# Shaping an antibody against the quinol monooxygenase YgiN

The target is YgiN, a quinol monooxygenase from Prevotella; the sequence here may be just one domain of it. The site is mostly helical, with some strand and loop residues, and the binder is an antibody Fv.

Target sequence: MVRVNSMFNVKDEADAQQVKQMARQLIEQSRLEEGNLSYDLFQGSTPTCLLFCETWLDNDAFKAHVASQHYTTIMPKIQKLIVGNKDLKIFEYE

Starting antibody: VH: QVQLVQSGAEVKKPGSSVKVSCKASGYTFIYHAISWVRQAPGQGLEWIGGIIPEYDIPNYNAKFQGRVTITVDKSTTTAYMELSSLRSEDTAVYFCARLVLLEDDQWMDVWGQGTTVTVSS VL: DIQMTQSPSSLSASVGDRVTITCKASQSISNRLAWYQQKPGKAPKFLIYAASNRASGVPDRFSGSGSGTDFTLTISSLQPEDFATYFCQQQNGYSATFGQGTKLEIK

Predicted structure:
């Protein structure tokens, strides 16, 4: 299995709300992918800190996700709102 | 300014390998895929493959599968394309190009200057 | 595999002329088509995307049209700097297929 945790900050709470709105469709479509086991967006203790948590069956499932239409159309819009560095962690496990 | 700067011209023998670099600047490197395209003398453009730098995920044109390796170095914001088992028909100008999302699709909006690779005995 | 076929393969024209270049896809690609301009010894320049949208900085004498399988690039009043080779390109996610090119020469 592959776990993907992606933590990032946005400028303000308005942008955090914008990310949550854009993420609804991304999450919904990603959960329909054959190899998706989970896909969630969390808000941290600071309201401008957000975390995507994903679980995929294997690396091939994750590769298919990042090439998908919902990822390639929505994630770039979210990325425009990110300030500073994104903290991306990818884990392989059983 | 968004800019892609490629390594210099190469002259290679048949059966050897070539590795071309593409240094990106002026944008967030990990958020944009990089494509590689070649052009043989007097010929059209041919897509070789590409890479999604954030996840280090390449994809290849089936014609080149097994001979091409596309990689990135995030710390230097540089993409690489290595073509092995070179033949005379691999003589071409090799370009890198950045992809951008416009109208819900990805497009090659910025190109490197090209790298001439000559394969001859 | 989708094949892209351009017509004509070359043409001669004069400054001020209206020119039309066509591109045909072997199957429907909706509007997922770009046009590029390439001068000798230079990289391709991004010209038109999504069949009809001009890229940033492209003069309005360039226009694209079409959908499905048949696409057209039109230059309404040819300028000296427009003599180049033009390529259409089908974009499918991160992969691409190019037409063979159309060379536009000064008459």
């Amino acid at each position: 299995m592959v776990r993907v945790n992606s933590m990032f900050n946005v400028k303000d709470e308005a942008d955090a709300q914008q990310v949550k709105q854009m993420a609804r469709q991304l999450i919904e479509q990603s959960r329909l992918e054959e190899g998706n086991l989970s896909y969630d967006l969390f808000q941290g203790s600071t309201p401008t800190c957000l975390l995507f948590c994903e679980t995929w069956l294997d690396n091939d499932a994750f590769k298919a996700h990042v090439a998908s239409q919902h990822y390639t159309t929505i994630m770039p819009k979210i990325q425009k709102l990110i300030v500073g560095n994104k903290d991306l962690k990818i884990f392989e496990y059983e | 300014q968004v800019q892609l700067v490629q390594s210099g011209a190469e002259v290679k023998k048949p059966g050897s390998s070539v590795k071309v670099s593409c240094k990106a600047s002026g944008y967030t490197f990990i958020y944009h895929a990089i494509s590689w395209v070649r052009q043989a003398p007097g010929q059209g453009l041919e897509w070789i493959g590409g890479i999604i730098p954030e996840y280090d995920i390449p994809n290849y044109n089936a014609k080149f599968q097994g001979r091409v390796t596309i990689t990135v170095d995030k710390s230097t914001t540089t993409a690489y394309m290595e073509l092995s088992s070179l033949r005379s028909e691999d003589t071409a100008v090799y370009f890198c190009a950045r992809l951008v999302l416009l109208e819900d699709d990805q497009w090659m909006d910025v190109w490197g200057q090209g790298t001439t690779v000559t394969v001859s005995s | 595999d989708i094949q892209m076929t351009q017509s004509p393969s070359s043409l001669s024209a004069s400054v001020g002329d209206r020119v039309t270049i066509t591109c045909k896809a072997s199957q429907s690609i909706s509007n997922r088509l770009a046009w590029y301009q390439q001068k000798p010894g230079k990289a391709p320049k991004f010209l038109i995307y999504a069949a009809s949208n001009r890229a940033s900085g492209v003069p309005d004498r360039f226009s694209g049209s079409g959908s499905g399988t048949d696409f057209t690039l039109t230059i309404s009043s040819l300028q000296p700097e427009d003599f180049a080779t033009y390529f259409c390109q089908q974009q499918n996610g991160y992969s691409a297929t190019f037409g063979q090119g159309t060379k536009l020469e000064i008459k």

HC and LC mark the antibody's heavy and light chains, each numbered sequentially; residues without a chain label are the target's. Nothing here is assayed: all structures and effects on binding are a model's predictions.

At the start, CDR-H2 lies against F62, K63, V66, Y71 and L88, with HC E54 forming a salt bridge to K86. CDR-H1 reaches Q79 and K86. CDR-H3 covers T72, T73, P76 and K77, and CDR-L3 also touches T72. Each mutant is made from, and compared with, the best design so far, called the reference.

## HC I57L

Does it matter if HC I57, in CDR-H2, becomes its isomer leucine?

Result: The mutant scores about level with the reference, so isoleucine stays. Isoleucine rests against F62, K63 and V66, whereas leucine, branching one carbon farther out, keeps only V66. The narrower footprint carries no evident predicted cost.

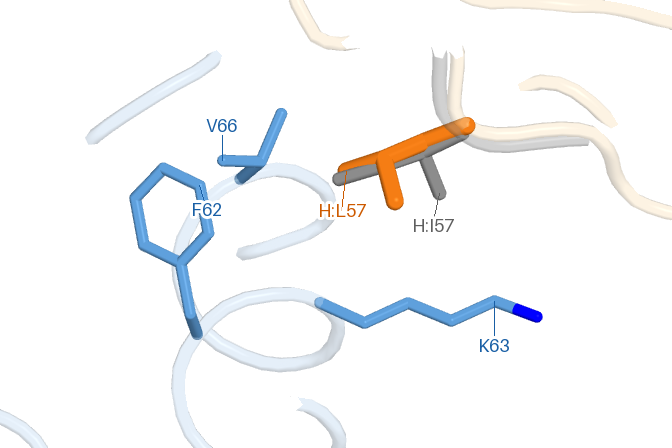
HC I57L beside F62, K63 and V66, with the old side chain gray, the new one orange and target residues blue. The close-ups each come from a single predicted structure, whose polar contacts are dashed; some don't hold up in repeat predictions, and the text doesn't count them.

## LC G93I

What happens when LC G93, in CDR-L3, is replaced by isoleucine?

Result: Predicted affinity rises, and this mutant becomes the reference. Glycine has no lasting contact with the target. Isoleucine reaches T72, and its neighbor LC Y94 gains a contact with A67. Both target residues offer methyl groups, which plausibly suit nonpolar packing from this loop.

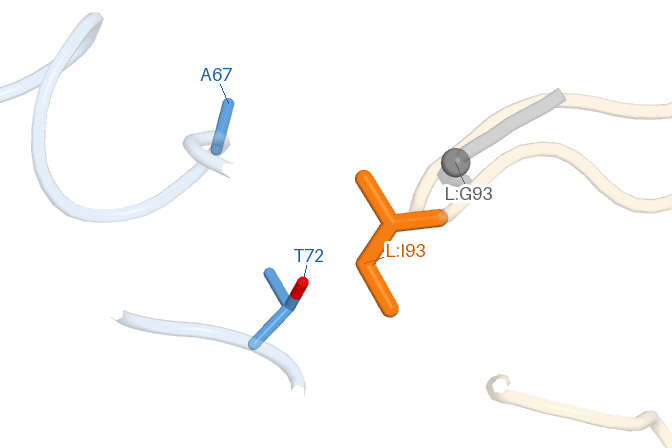
LC G93I with target residues A67 and T72.

## HC I52W

How does tryptophan fare in place of HC I52, in CDR-H2?

Result: It scores far below the reference and is set aside. Isoleucine touches V66; tryptophan touches both V66 and T72. Elsewhere, HC I57 picks up V66 and LC I93 picks up Q69, while HC Y31 loses K86. The bulky ring may shift the antibody on the site, so added contacts need not mean a better fit.

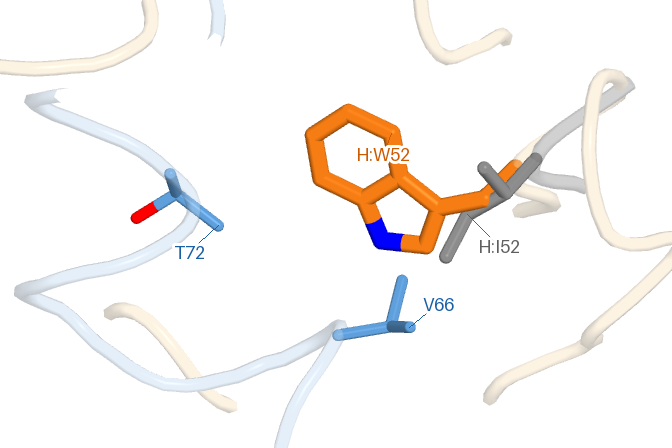
HC I52W near V66 and T72 of the target.

## HC Y31F and HC Q106N

What if HC Y31F removes a hydroxyl from CDR-H1 while HC Q106N shortens an amide side chain in CDR-H3?

Result: By the model, the mutant is much less likely to bind, and neither substitution is kept. In the reference, HC Y31 lies against Q79 and K86, and HC Q106 hydrogen-bonds to the T72 backbone. The mutant cannot be placed reliably on the target, so we cannot tell which interaction suffers.

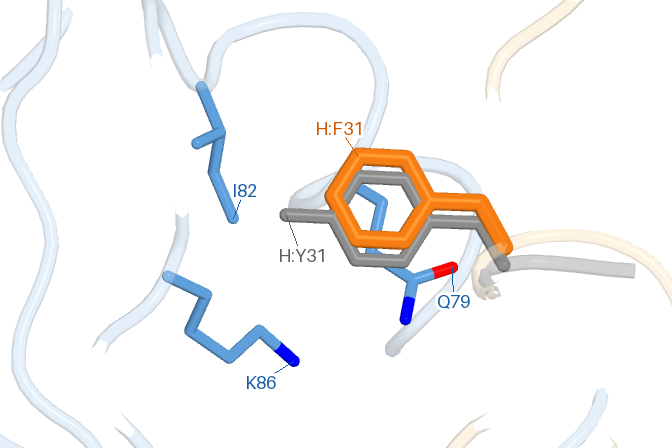
HC Y31F with target residues Q79, I82 and K86.

## HC Y31L and HC I57Y

Suppose HC Y31L takes an aromatic ring out of CDR-H1 and HC I57Y puts one into CDR-H2. What follows?

Result: Predicted affinity falls sharply, and the reference stands. Beforehand, HC Y31 meets Q79 and K86, and HC I57 meets F62 and K63. Afterward there is no trustworthy arrangement to inspect. Leucine may cover too little or tyrosine may crowd its neighbors, but the pair cannot separate these possibilities.

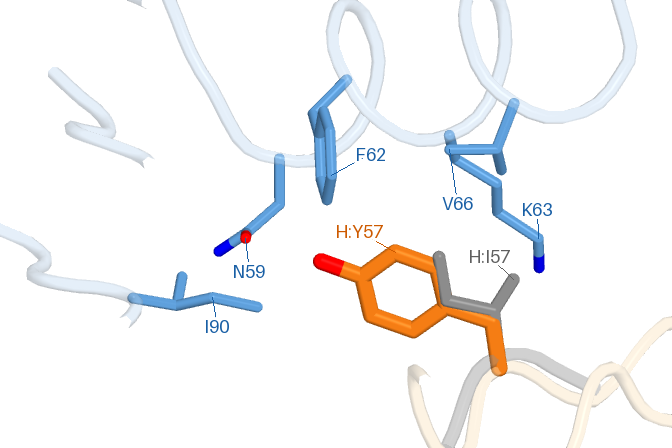
HC I57Y among the target's N59, F62, K63, V66 and I90.

## HC I52V and HC P58A

What does trimming CDR-H2 with HC I52V and HC P58A do?

Result: The mutant scores above the reference and replaces it. Valine preserves isoleucine's contact with V66. Proline has no stable target contact, but the backbone of HC A58 hydrogen-bonds to K63, and HC I57 regains V66. Removing the proline ring may let the loop settle against the helix, although neither substitution can be credited alone.

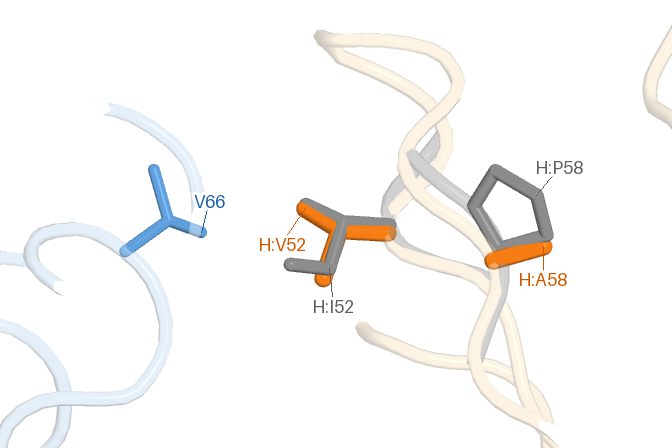
HC I52V and HC P58A with target residue V66.

## HC A33P and HC L101N

How does the antibody respond to HC A33P in CDR-H1 together with HC L101N in CDR-H3?

Result: Modelled affinity falls a long way, so both are dropped. HC L101 spans T73, P76 and K77; asparagine retains only P76 and adds a hydrogen bond to the T72 backbone. Meanwhile, HC Q106 loses its own bond to that backbone, and LC I93 leaves T72. Lost nonpolar packing is a plausible cause. HC position 33 has no steady contact either way, but proline could distort its loop.

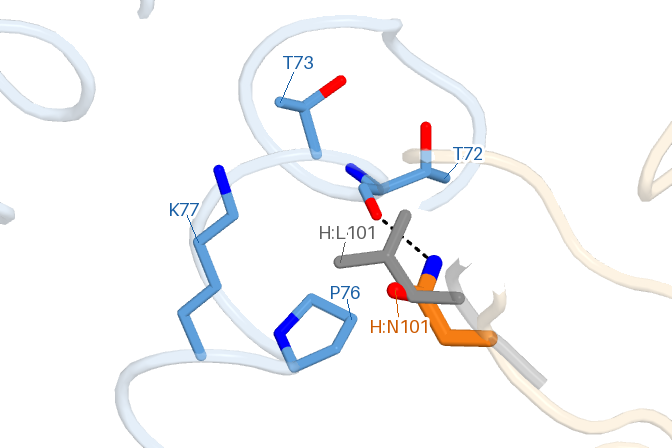
HC L101N beside the target's T72, T73, P76 and K77.

## HC V52F and HC Q106R

What comes of two larger side chains, HC V52F in CDR-H2 and HC Q106R in CDR-H3?

Result: This pair scores far below the reference and is not retained. HC V52 ordinarily sits against V66, and HC Q106 bonds to the T72 backbone, but the mutant's placement is too uncertain to assign contacts. Crowding at HC position 52 would agree with the tryptophan mutant, though arginine's size and charge may also contribute.

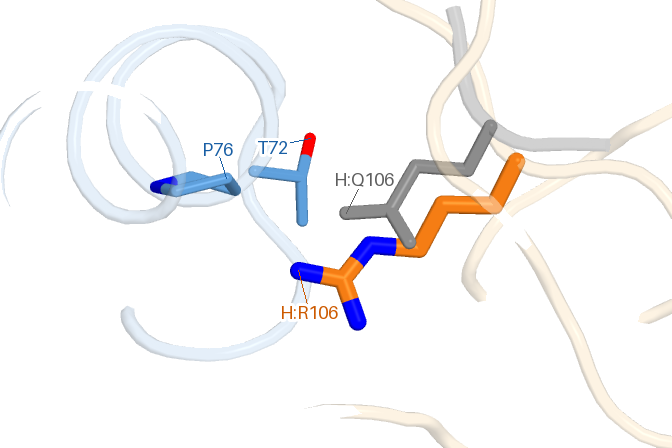
HC Q106R with target residues T72 and P76.

## HC D105N and HC Q106L

Within CDR-H3, HC D105N removes a charge and HC Q106L exchanges an amide for a hydrocarbon. Which way does the prediction move?

Result: The model finds this mutant more likely to bind, making it the new reference. HC position 105 has no persistent target contact before or after. HC L106 gives up glutamine's hydrogen bond to the T72 backbone and packs against that residue instead. Nonpolar contact may be worth more here than a bond that competes with water, but the lost charge could matter too.

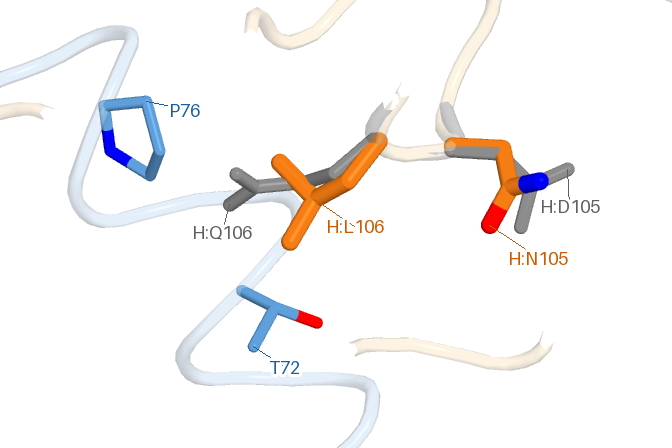
HC Q106L and HC D105N near the target's T72 and P76.

## LC Y94R

What is the effect of arginine in place of LC Y94, in CDR-L3?

Result: Predicted affinity falls steeply, and tyrosine stays. In the current reference, LC Y94 lies across V66, A67 and T72 and hydrogen-bonds to the V66 backbone. Arginine holds only A67, while LC I93 gains Q69. A flexible, charged chain seems a poor replacement for a flat ring on this uncharged patch.

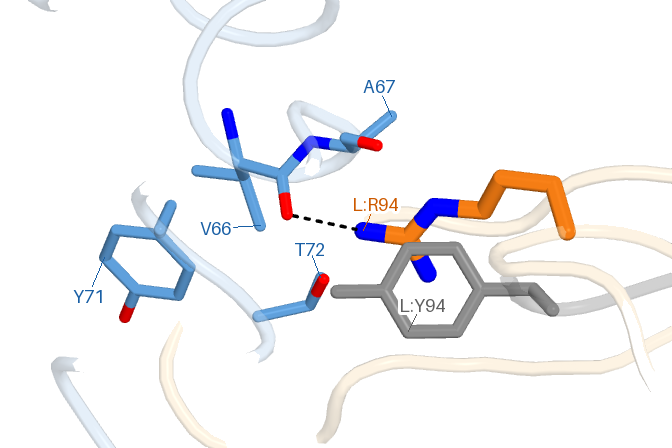
LC Y94R with target residues V66, A67, Y71 and T72.

## HC Y55H and HC I57V

What if CDR-H2 takes a smaller ring, HC Y55H, and a shorter branched residue, HC I57V?

Result: Binding becomes far less likely, by the model, and the reference is unchanged. HC Y55 nestles among F62, V66, Y71 and L88 and hydrogen-bonds to Y71, while HC I57 covers F62, K63 and V66. No dependable complex emerges for the mutant. Shrinking both residues may leave this largely hydrophobic patch underfilled, though their separate effects are unknown.

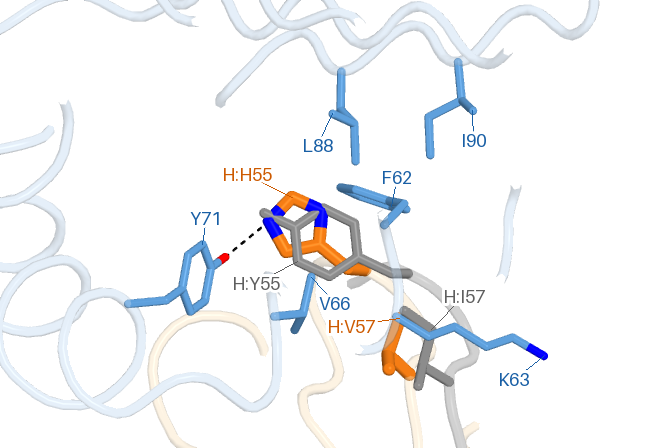
HC Y55H and HC I57V among the target's F62, K63, V66, Y71, L88 and I90.

## LC Y94V

How does compact, nonpolar valine compare with tyrosine at LC position 94?

Result: The mutant scores far below the reference and is discarded. Tyrosine's packing against V66, A67 and T72 disappears along with its hydrogen bond, and valine makes no consistent contact of its own. It is probably too short to reach the surface.

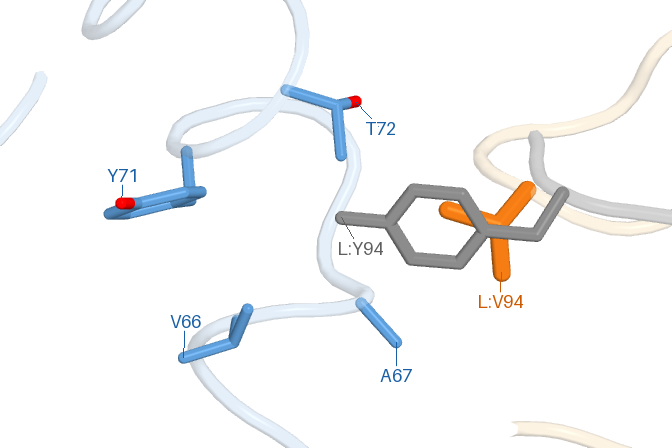
LC Y94V with V66, A67, Y71 and T72 of the target.

## HC Y31V and HC I57H

Where does a mutant land with HC Y31V in CDR-H1 and HC I57H in CDR-H2?

Result: Its computed affinity falls markedly, so neither substitution carries forward. The original tyrosine contacts Q79 and K86, and the isoleucine contacts F62, K63 and V66. The model cannot position the mutant with confidence, leaving the cause open. Each mutant that replaces HC Y31 fares badly, but always alongside another substitution.

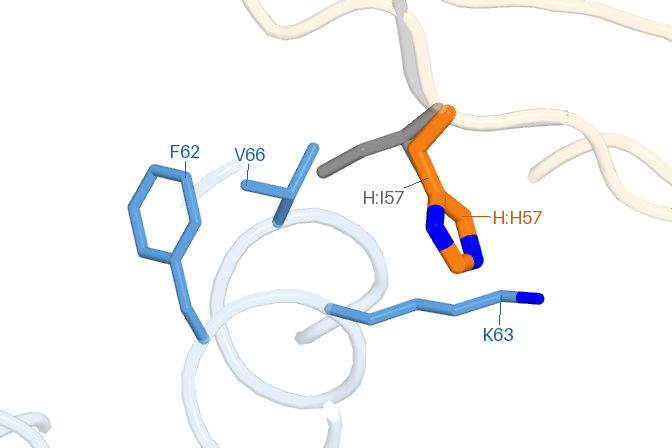
HC I57H, laid onto the reference's pose, beside the target's F62, K63 and V66.

## HC I57V and LC I93V

What happens when two isoleucines each lose a carbon, through HC I57V in CDR-H2 and LC I93V in CDR-L3?

Result: The mutant scores below the reference, and both isoleucines remain. HC V57 keeps K63 but loses F62 and V66, and LC V93 keeps A67 but loses T72. HC E54 adds packing against K86. Reduced reach is a reasonable explanation, though we cannot divide the cost between the positions.

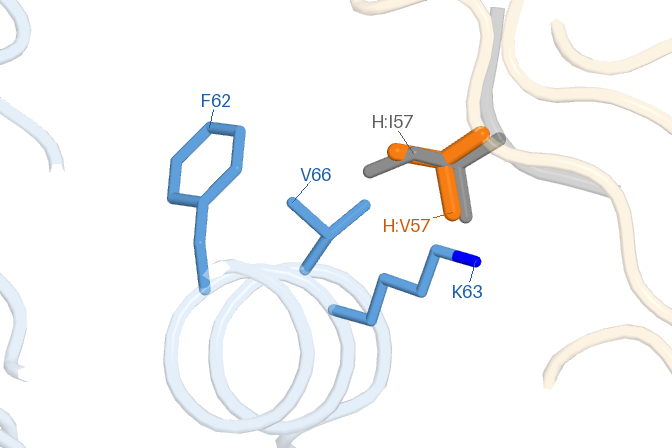
HC I57V with target residues F62, K63 and V66.

## LC Y94F

LC Y94F keeps the ring in CDR-L3 and removes its hydroxyl. What does the model make of that?

Result: Predicted affinity falls greatly, so the reference holds. Phenylalanine still meets A67 and T72 but loses both the hydrogen bond and the packing at V66. Other contacts shift as well: HC A58 loses its bond to K63, HC E54 leaves L88 and LC I93 leaves A67. A new hydrogen bond from HC E54 to Q79 and a contact between HC D104 and T73 do not appear to compensate. The hydroxyl seems to help align the wider interface.

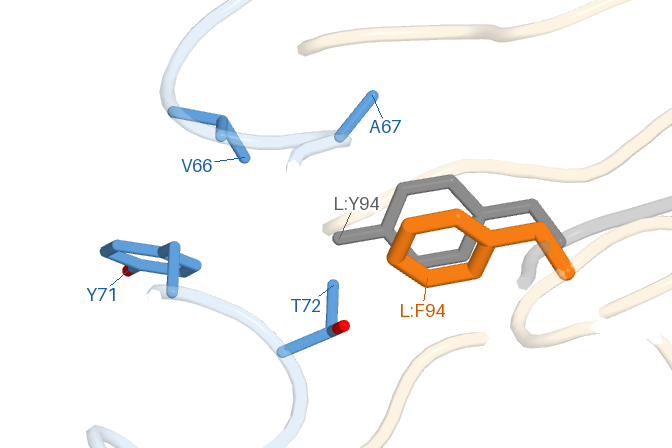
LC Y94F beside the target's V66, A67, Y71 and T72.

## HC N59D and LC Y94L

What follows from adding a negative charge to CDR-H2 with HC N59D while making LC Y94L in CDR-L3?

Result: The model rates this mutant much less likely to bind, and it is not kept. HC N59 only grazes K63, whereas LC Y94 engages V66, A67 and T72. The mutant has no reliable modelled orientation. Losing tyrosine fits the other outcomes at that position, but a cost from aspartate cannot be excluded.

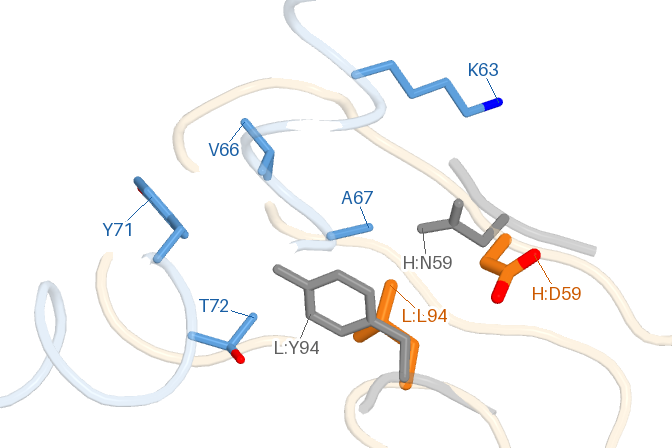
LC Y94L and HC N59D, laid onto the reference's pose, with target residues K63, V66, A67, Y71 and T72.

## The best design in the series

The best design carries HC I52V, HC P58A, HC D105N, HC Q106L and LC G93I. It scores far above the start, and its interface is predicted with confidence.

Final antibody: VH: QVQLVQSGAEVKKPGSSVKVSCKASGYTFIYHAISWVRQAPGQGLEWIGGIVPEYDIANYNAKFQGRVTITVDKSTTTAYMELSSLRSEDTAVYFCARLVLLEDNLWMDVWGQGTTVTVSS VL: DIQMTQSPSSLSASVGDRVTITCKASQSISNRLAWYQQKPGKAPKFLIYAASNRASGVPDRFSGSGSGTDFTLTISSLQPEDFATYFCQQQNIYSATFGQGTKLEIK

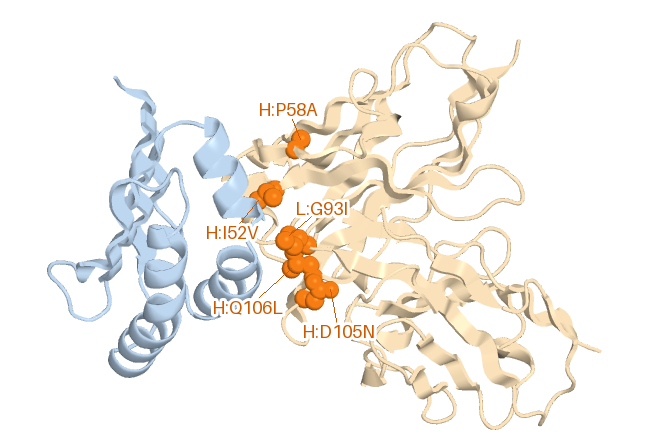
The whole final complex, with the target pale blue, the antibody pale orange and side chains that differ from the start as orange spheres.

## What does this target want from a binder?

Most clearly, the predictions favor tyrosine at LC position 94, with a ring to cover V66, A67 and T72 and a hydroxyl to bond to the V66 backbone. They also favor aliphatic side chains around T72: LC I93 and, tested only together with HC N105, HC L106.

Along F62, K63 and V66, the favored CDR-H2 combines compact HC V52, aromatic HC Y55, isoleucine or leucine at HC position 57, and HC A58 with its backbone bond to K63. Elsewhere, the best design retains aromatic HC Y31 against Q79 and K86, and nonpolar HC L101 across T73, P76 and K77. Support for HC Y31, HC Y55 and HC L101 comes only from paired substitutions. Acidic HC E54 and HC D104 form salt bridges with K86 and K77, respectively, though no mutant tests them.

The predictions argue against replacing LC Y94, even with phenylalanine, against bulky aromatics at HC position 52, and against shortening HC I57 and LC I93 together.